Q: The target is the archaeal 50S ribosomal protein L30e: MPIRLTRFHTPEERAVIERISQEVSVVKETGEIVYGAESTIQALQTETAQIVLITRYGKREIINKLKYLCKLSDTPFFMFPGDVRELGEACDRSHGISALAVLNPGSSDILKLNQGEDIESR

The starting design is a 65-residue minibinder: SKKFPKSILKFVRKNGKLKKLLKKYEKKQGMDTKSLIKLMETNDKAFAAFIKFIEEEIKKNKKKQ

The predicted pose of the binder on its target:
Amino acid sequence: MPIRLTRFHTPEERAVIERISQEVSVVKETGEIVYGAESTIQALQTETAQIVLITRYGKREIINKLKYLCKLSDTPFFMFPGDVRELGEACDRSHGISALAVLNPGSSDILKLNQGEDIESR
Amino acid sequence: SKKFPKSILKFVRKNGKLKKLLKKYEKKQGMDTKSLIKLMETNDKAFAAFIKFIEEEIKKNKKKQ
């Protein structure tokens, strides 16, 4: 197992992480998803992203830029309560990712994340 | 930072809807694209004014639907 962060997840955060892992698995089978900050920016540029997930813990510049671009594109985003390694693991990827874009939710409920508030206050 | 406004404006120029809004803002300001981009990259208030314009235009378009 890779070394985990020293930060403990609350039961609520763990539930969100597990839900995202489940929903991403469904998108992979029945929809369309792209991974990574650059692919996410490209999806926002082409107006094909329906929702974006962004790591809460990672390089501040990348996180701030992605949030800003989502707002400018009028694209919903969700702050994943983990770091790049944890988001990668939730997506069953061998590498950490700072963001992903869902192009087609397929039969998943991934778009329902848009109904809740951003876990990060503001 | 100078890097942030520059990267956002690069995105705006490549995004179809935002590029149209930039053109609309250019006409409103009476400035050519190159001069306006340079101003927004170097002046925080100019950048913020443009962003506010975009946000207001998005809000207007949602209410028309």
């Amino acid at each position: 197992m890779p070394i985990r962060l020293t930060r403990f997840h609350t039961p609520e955060e763990r539930a969100v992480i597990e839900r995202i892992s489940q929903e991403v698995s469904v998108v992979k089978e029945t929809g369309e998803i792209v991974y990574g900050a650059e692919s996410t920016i490209q999806a926002l540029q082409t107006e094909t992203a329906q929702i974006v997930l962004i790591t809460r813990y990672g390089k501040r510049e990348i996180i701030n830029k992605l949030k800003y671009l989502c707002k400018l594109s009028d694209t919903p985003f969700f702050m994943f309560p983990g770091d790049v390694r944890e988001l990668g693991e939730a997506c069953d990827r061998s590498h950490g990712i700072s963001a992903l874009a869902v192009l087609n939710p397929g039969s998943s409920d991934i778009l329902k994340l848009n109904q809740g508030e951003d876990i990060e206050s503001r | 930072s100078k890097k942030f406004p520059k990267s956002i404006l690069k995105f705006v120029r490549k995004n179809g809807k935002l590029k149209k809004l930039l053109k609309k803002y250019e006409k409103k300001q009476g400035m050519d694209t190159k001069s306006l981009i340079k101003l927004m990259e170097t002046n925080d208030k100019a950048f913020a004014a443009f962003i506010k314009f975009i946000e207001e235009e998005i809000k207007k378009n949602k209410k028309k639907q």

Where do they meet?

A: On a mostly helical patch of the target, where Ile41, Leu44, Tyr68, Leu69 and Leu72 offer nonpolar surface, bordered by Gln45, Lys65 and Ser73 and the acidic loop residues Glu47 and Asp74. The structures and outcomes here are all computed, with no measured affinities behind them. Each candidate makes swaps in the parent sequence, the best binder so far, and is compared with it.

Q: Take lysine 3 to arginine, lysine 17 to histidine and lysine 62 to glutamate. Lys3 has no steady contact, Lys17 in helix 2 hydrogen-bonds to target Glu47 through its backbone, and Lys62 in helix 4 salt-bridges target Asp74. Would predicted affinity mature?

A: No, predicted affinity erodes, and no reliable pose emerges. Glu62 may repel Asp74, though the swaps are not separated.

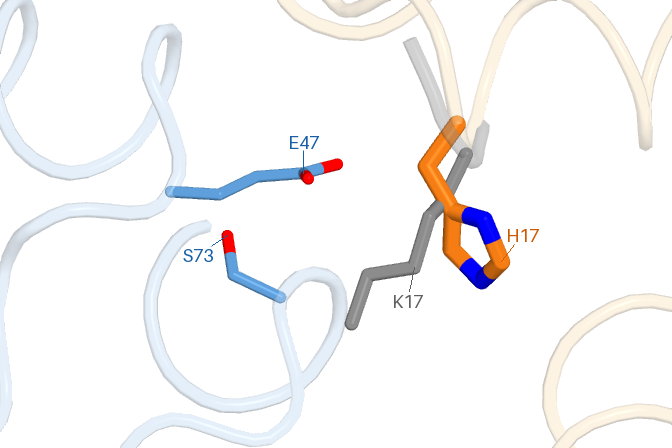
Lysine 17 to histidine, overlaid on the parent pose near target Glu47 and Ser73, with the old side chain gray, the new one orange and target residues blue. In every panel, a dashed line is a polar contact in that particular model; the text goes by what most predictions agree on, which may be fewer bonds.

Q: What about phenylalanine 4 to tyrosine, serine 7 to threonine and phenylalanine 11 to tyrosine? Loop residue Phe4 rests on target Tyr68. In helix 1, Ser7 grazes target Lys65, and Phe11 nestles among target Ile41, Leu44, Gln45 and Leu69. Would the modelled grip strengthen?

A: No, the modelled grip weakens. The binder sits differently, and none of the new residues keeps a steady contact. A hydroxyl at 11 may suit that largely greasy pocket poorly.

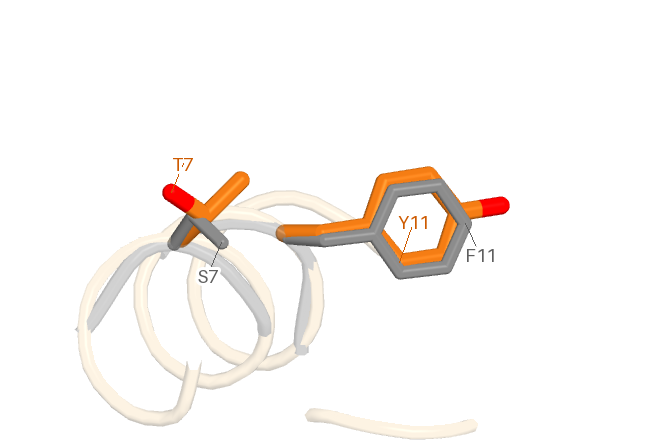
Phenylalanine 11 to tyrosine and serine 7 to threonine, with the parent laid onto the candidate's pose and no target residue close enough to draw.

Q: Suppose we swap isoleucine 51 to glutamate and isoleucine 58 to asparagine, both in helix 4. Ile51 lies against target Tyr68 and Leu72, and Ile58 against Asp74. Is that a predicted upgrade?

A: Yes, a predicted upgrade, and this becomes the parent sequence. Glu51 hydrogen-bonds to Tyr68 while resting against it, and Asn58 bonds to Leu72's backbone while still touching Asp74. The pair probably satisfies polar groups that isoleucine cannot. Elsewhere, binder Phe11 and Leu18 reach target Ser73 and Lys17 gains a salt bridge to Asp74. Phe4 leaves Tyr68, Ile8 leaves Leu69, and Lys17 keeps only its backbone bond with Glu47.

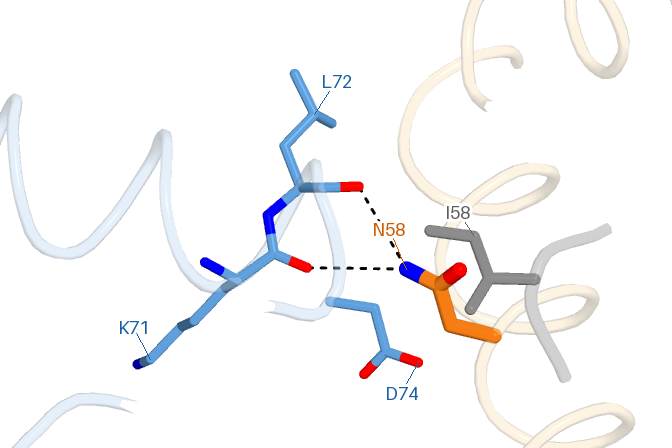
Isoleucine 58 to asparagine, beside target Lys71, Leu72 and Asp74.

Q: Consider phenylalanine 11 to tyrosine, lysine 14 to arginine and glutamate 55 to proline. Phe11 fills its pocket, Lys14 touches target Gln45, and Glu55 has no steady partner. Would computed affinity mature?

A: No, computed affinity erodes sharply, without a trustworthy pose. Proline could disrupt helix 4, and Tyr11 again brings a hydroxyl to the pocket.

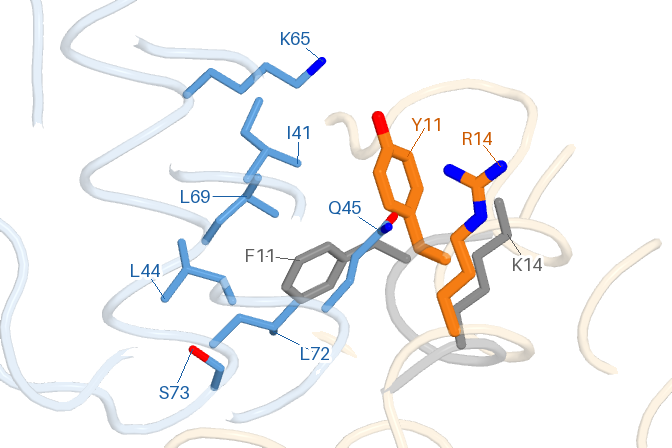
Phenylalanine 11 to tyrosine and lysine 14 to arginine, overlaid near target Ile41, Leu44, Gln45 and Leu69.

Q: Would phenylalanine 11 to leucine, in the pocket, and glycine 16 to proline, where helix 2 brushes target Glu47, strengthen the predicted grip?

A: No, the predicted grip is far weaker and the placement uncertain. Leucine may underfill the pocket, or proline may strain a backbone suited to glycine.

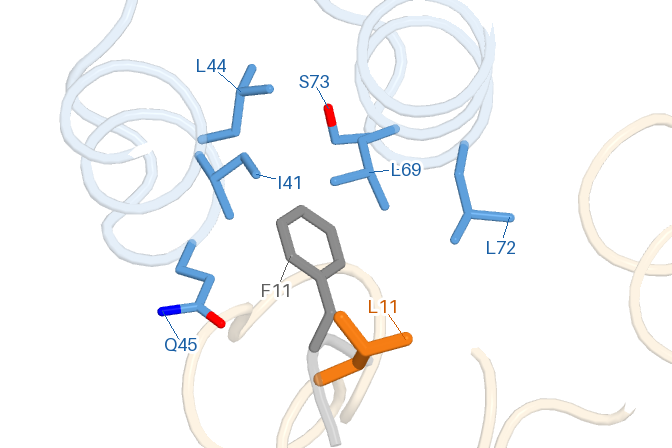
Phenylalanine 11 to leucine, overlaid near target Ile41, Leu44 and Leu69.

Q: Suppose we try isoleucine 8 to methionine, lysine 14 to histidine and glutamate 51 to isoleucine. Ile8 and Glu51 contact target Tyr68, and Lys14 meets Gln45. Would that be a modelled upgrade?

A: No, a large modelled downgrade, with no dependable pose. Ile51 cannot hydrogen-bond to Tyr68, but the starting design docks with it, so the other changes probably matter too.

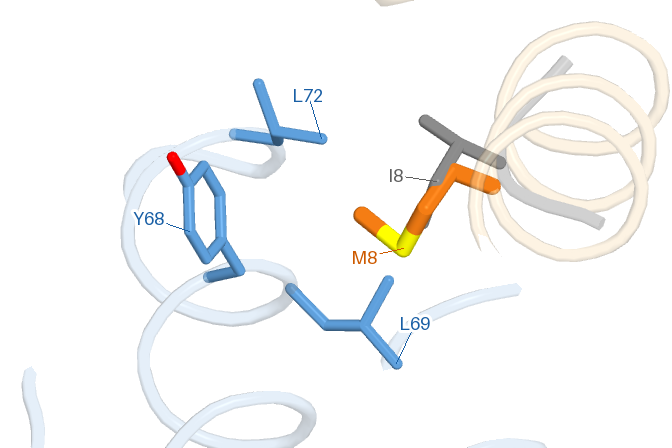
Isoleucine 8 to methionine, beside target Tyr68, Leu69 and Leu72.

Q: Would glycine 16 to arginine and lysine 17 to leucine mature predicted affinity? Both sit by target Glu47, and Lys17 also pairs with Asp74.

A: No, predicted affinity drops steeply, and the docking is unresolved. Leucine may be a poor neighbour for these acids, and arginine may not fit glycine's spot.

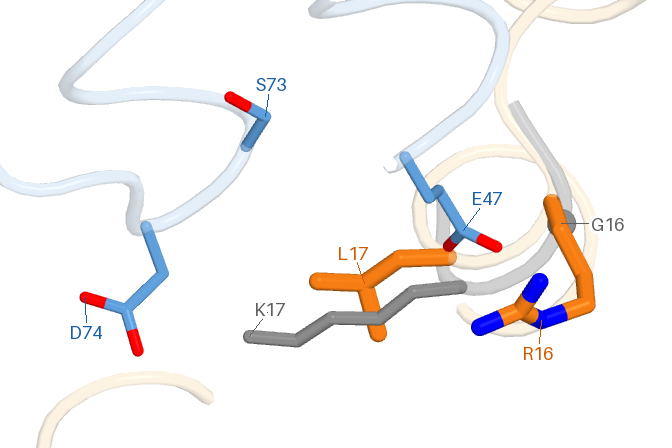
Glycine 16 to arginine and lysine 17 to leucine, overlaid near target Glu47, Ser73 and Asp74.

Q: Glu51 bonds to target Tyr68, and Lys62 to Asp74. Would glutamate 51 to arginine and lysine 62 to arginine tighten the computed grip?

A: No, the computed grip loosens greatly, and no pose is convincing. Arg62 preserves its charge, so the reversal at 51 is the likelier cause.

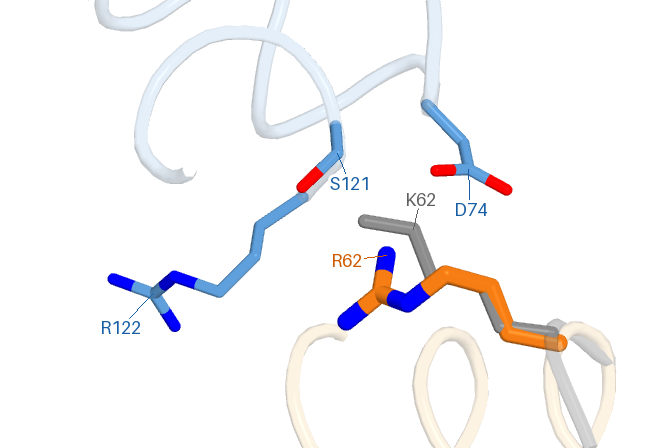
Lysine 62 to arginine, overlaid near target Asp74, Ser121 and Arg122.

Q: Suppose we swap phenylalanine 11 to serine in the pocket and glutamate 51 to tyrosine beside target Tyr68. Is an upgrade expected?

A: No, a major downgrade is expected, with the binder's position in doubt. Serine would leave the pocket mostly empty, and a ring at 51 may crowd Tyr68.

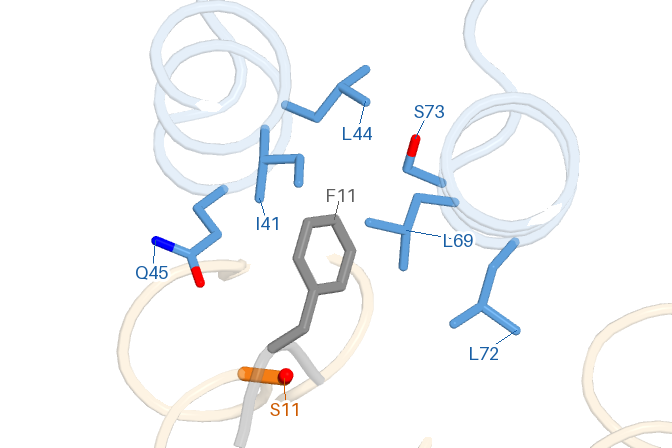
Phenylalanine 11 to serine, overlaid near target Ile41, Leu44 and Leu69.

Q: Take lysine 17 to alanine, leucine 18 to glutamine and lysine 62 to phenylalanine. Both lysines pair with target Asp74, and Leu18 covers Leu72 and Ser73. Would modelled affinity mature?

A: No, modelled affinity erodes badly, with no settled pose. Removing both of Asp74's charged partners while putting an amide against Leu72 plausibly explains it.

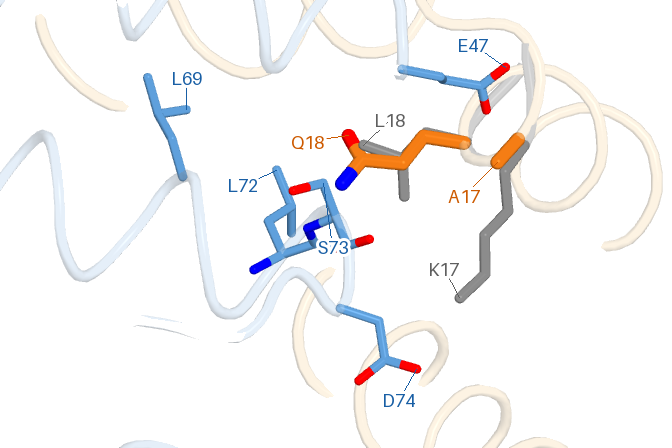
Lysine 17 to alanine and leucine 18 to glutamine, overlaid near target Glu47, Leu72 and Asp74.

Q: Would phenylalanine 11 to alanine, lysine 17 to arginine and lysine 62 to alanine strengthen predicted binding? These are the pocket residue and the two partners of target Asp74.

A: No, predicted binding is much weaker and the pose unreliable. The alanines remove a ring and a charge, which could mask any effect of Arg17.

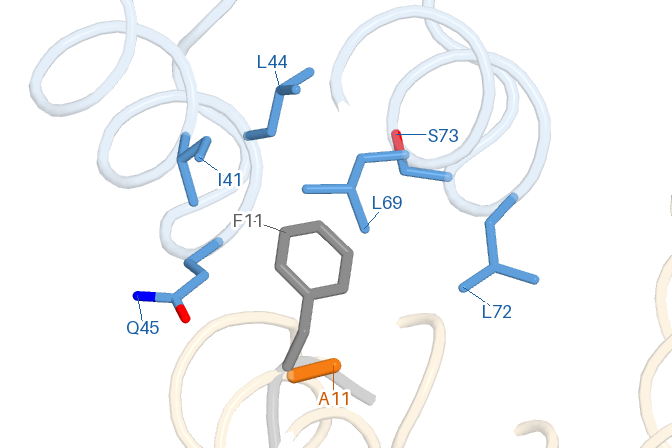
Phenylalanine 11 to alanine, overlaid near target Ile41, Leu44 and Leu69.

Q: Suppose we try asparagine 15 to tyrosine and lysine 17 to isoleucine. Loop residue Asn15 bonds to target Leu44's backbone and touches Glu47, while Lys17 spans Glu47 and Asp74. Is that a computed upgrade?

A: No, a steep computed downgrade, lacking a credible pose. Tyrosine may be too bulky, and isoleucine offers the acids no polar side chain.

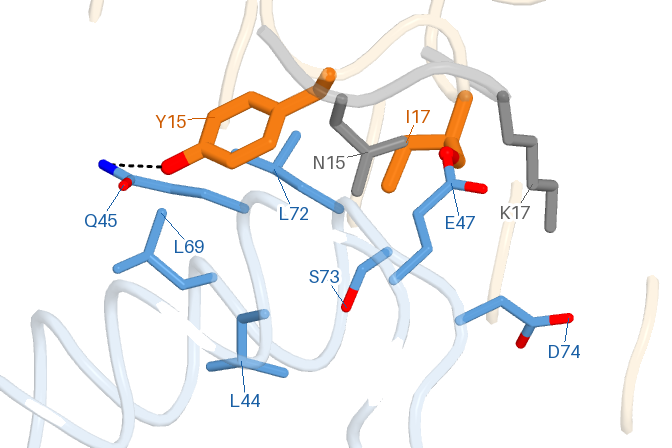
Asparagine 15 to tyrosine and lysine 17 to isoleucine, beside target Leu44, Glu47 and Asp74.

Q: Would asparagine 15 to lysine and glycine 16 to asparagine, both touching target Glu47, mature expected affinity?

A: No, expected affinity falls a long way, and the docking is uncertain. A nearby positive charge is apparently not enough, perhaps because this turn needs glycine's flexibility.

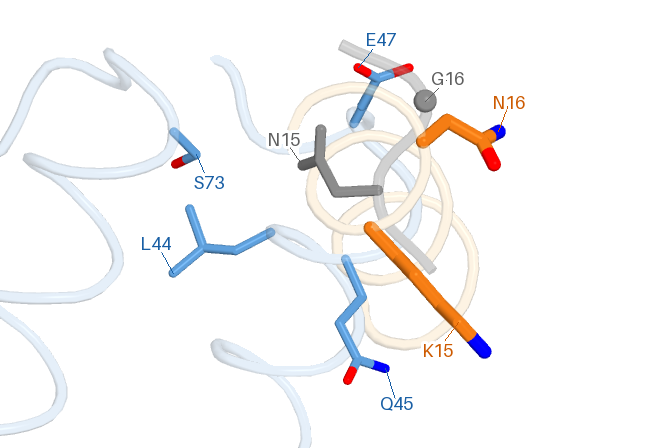
Asparagine 15 to lysine and glycine 16 to asparagine, overlaid near target Leu44, Gln45 and Glu47.

Q: Consider phenylalanine 11 to glutamine, leucine 18 to histidine and glutamate 51 to lysine. The old residues meet the target's pocket, Leu72 and Tyr68, respectively. Would the modelled grip strengthen?

A: No, the modelled grip weakens severely, with no clear placement. Two nonpolar contacts turn polar and a charge flips, and any of these could be costly.

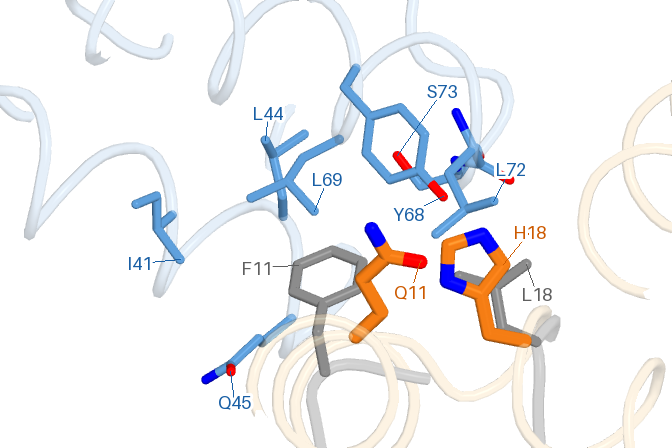
Phenylalanine 11 to glutamine and leucine 18 to histidine, overlaid near target Leu44, Leu69 and Leu72.

Q: Suppose we swap asparagine 15 to arginine, asparagine 61 to alanine and lysine 62 to arginine. Asn15 contacts target Leu44 and Glu47, Asn61 has no steady partner, and Lys62 pairs with Asp74. Is that a predicted upgrade?

A: No, a predicted downgrade. Arg62 keeps the salt bridge and Ala61 makes no steady contact, but Arg15 only skims target Gln45 and Thr46. Binder Phe11 loses Ser73, and Lys17 loses Asp74. Arginine may be too long to settle at 15.

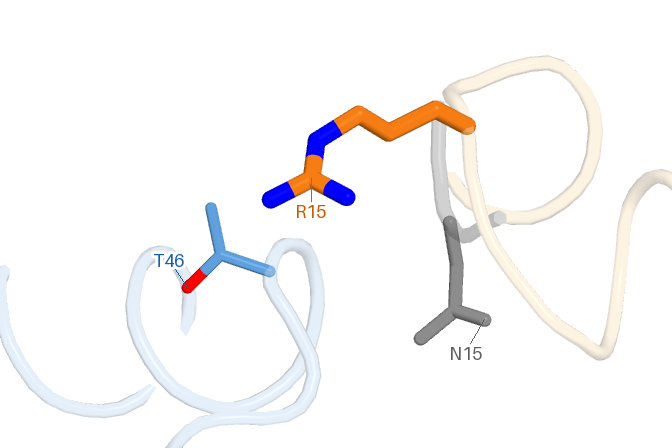
Asparagine 15 to arginine near target Thr46, with the parent laid onto the candidate's pose.

Q: Would phenylalanine 11 to isoleucine, glutamate 51 to tryptophan and asparagine 58 to histidine mature computed affinity? Phe11 holds the pocket, while the others bond to target Tyr68 and Leu72's backbone.

A: No, computed affinity erodes heavily, and no pose can be trusted. Isoleucine may not match the flat ring's fit, and both hydrogen bonds are put at risk.

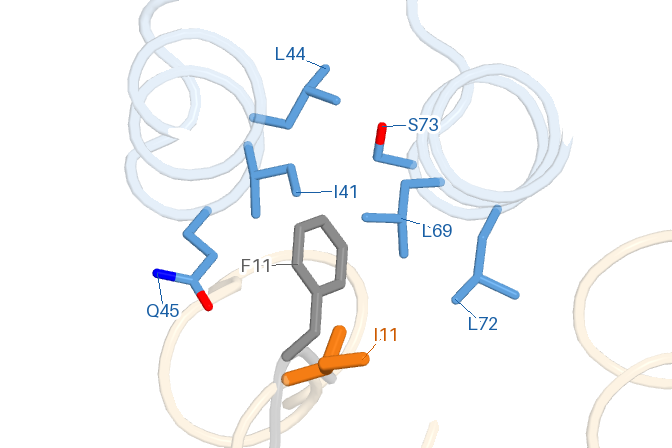
Phenylalanine 11 to isoleucine, overlaid near target Ile41, Leu44 and Leu69.

Q: Take lysine 17 to arginine, lysine 19 to asparagine and aspartate 44 to glutamate. Lys17 engages target Glu47 and Asp74, while binder Lys19 and Asp44 have no steady contacts. Would predicted binding strengthen?

A: Yes, predicted binding strengthens, making this the parent sequence. Arg17 keeps the backbone bond to Glu47 but drops the salt bridge, and the other two stay off the target. The contacts do not explain the gain.

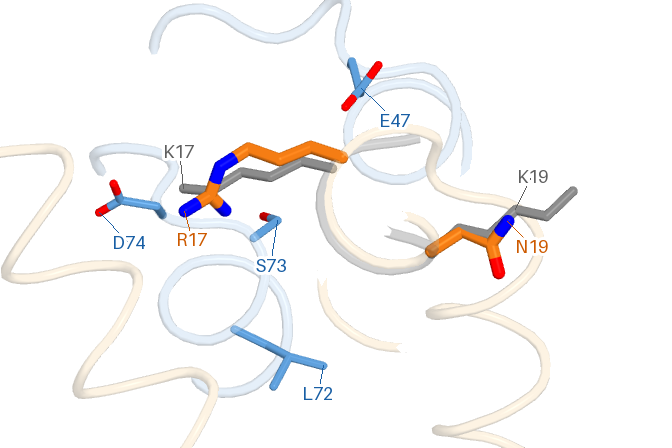
Lysine 17 to arginine and lysine 19 to asparagine, with target Glu47, Leu72, Ser73 and Asp74.

Q: Suppose this parent takes asparagine 15 to arginine, asparagine 61 to alanine and lysine 62 to arginine. Asn15 and Lys62 keep their earlier partners, and Asn61 now grazes target Asp74. Is that a modelled upgrade?

A: No, a large modelled downgrade. Arg62 holds its salt bridge, but Arg15 merely brushes target Gln45 and Ala61 has no steady contact. Binder Asn58 also loses a bond the parent makes to target Lys71's backbone. Again, Arg15 seems to fit poorly.

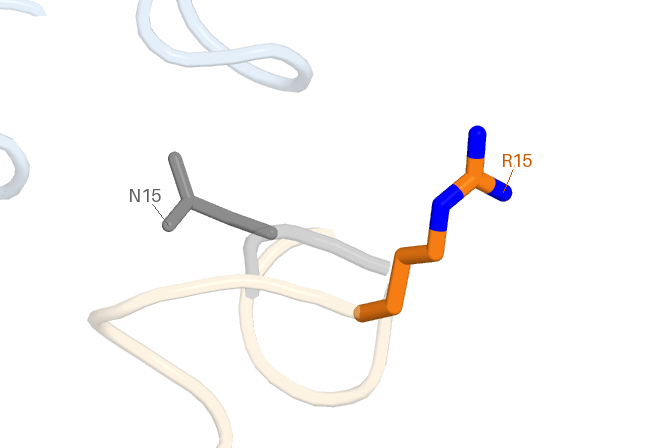
Asparagine 15 to arginine, with the parent laid onto the candidate's pose and no target residue close enough to draw.

Q: Would asparagine 15 to histidine and lysine 62 to arginine mature predicted affinity? Asn15 meets target Leu44 and Glu47, and Lys62 pairs with Asp74.

A: Yes, predicted affinity matures, and both swaps carry forward. His15 gives up the Leu44 bond but lies against target Gln45 and Glu47, while Arg62 adds close packing to its salt bridge. A compact ring may suit this edge better than longer side chains. Since the previous candidate also has Arg62, its loss probably comes from Arg15 or Ala61.

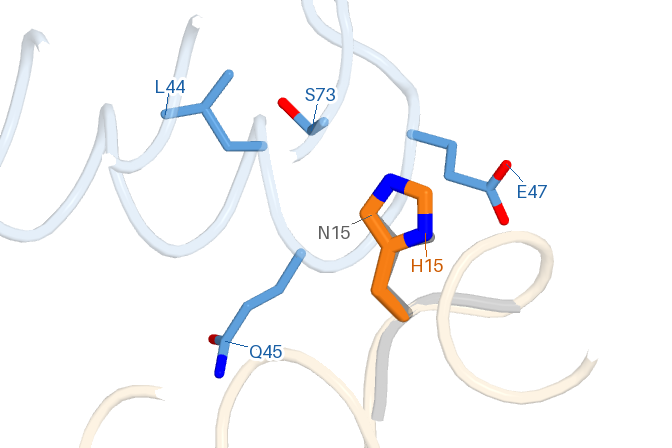
Asparagine 15 to histidine, beside target Leu44, Gln45, Glu47 and Ser73.

Q: Which design is best overall?

A: That one, predicted to bind far better than the start, with a confidently modelled interface: SKKFPKSILKFVRKHGRLNKLLKKYEKKQGMDTKSLIKLMETNEKAFAAFEKFIEEENKKNRKKQ

It carries His15, Arg17, Asn19, Glu44, Glu51, Asn58 and Arg62.

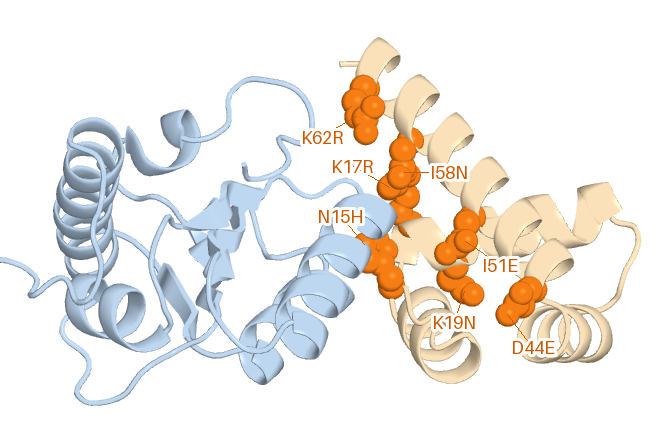
The final complex, with the target pale blue, the binder pale orange and side chains that differ from the start as orange spheres.

Q: What does this target want from a binder?

A: The predictions favor a nonpolar core with a polar rim. Binder Phe11 fills the pocket around target Ile41, Leu44 and Leu69, Ile8 covers Tyr68, and Leu18 and Ile54 cover Leu72.

On one side of the rim, binder Ser7 hydrogen-bonds to target Lys65, Lys14 and a compact His15 meet Gln45, and the backbones of Gly16 and Arg17 bond to Glu47, with Arg17 also reaching Ser73's backbone. Along helix 4, the predictions favor an acceptor at 51 for target Tyr68, a short amide at 58 for the backbone of Lys71 and Leu72, and a positive charge at 62 for Asp74.

They argue against replacing Phe11 or Gly16, making Leu18 polar, placing long or bulky side chains at 15, putting basic or aromatic residues at 51, and removing the positive charge at 17 or 62. Every candidate combines swaps, so each single-position preference remains an inference.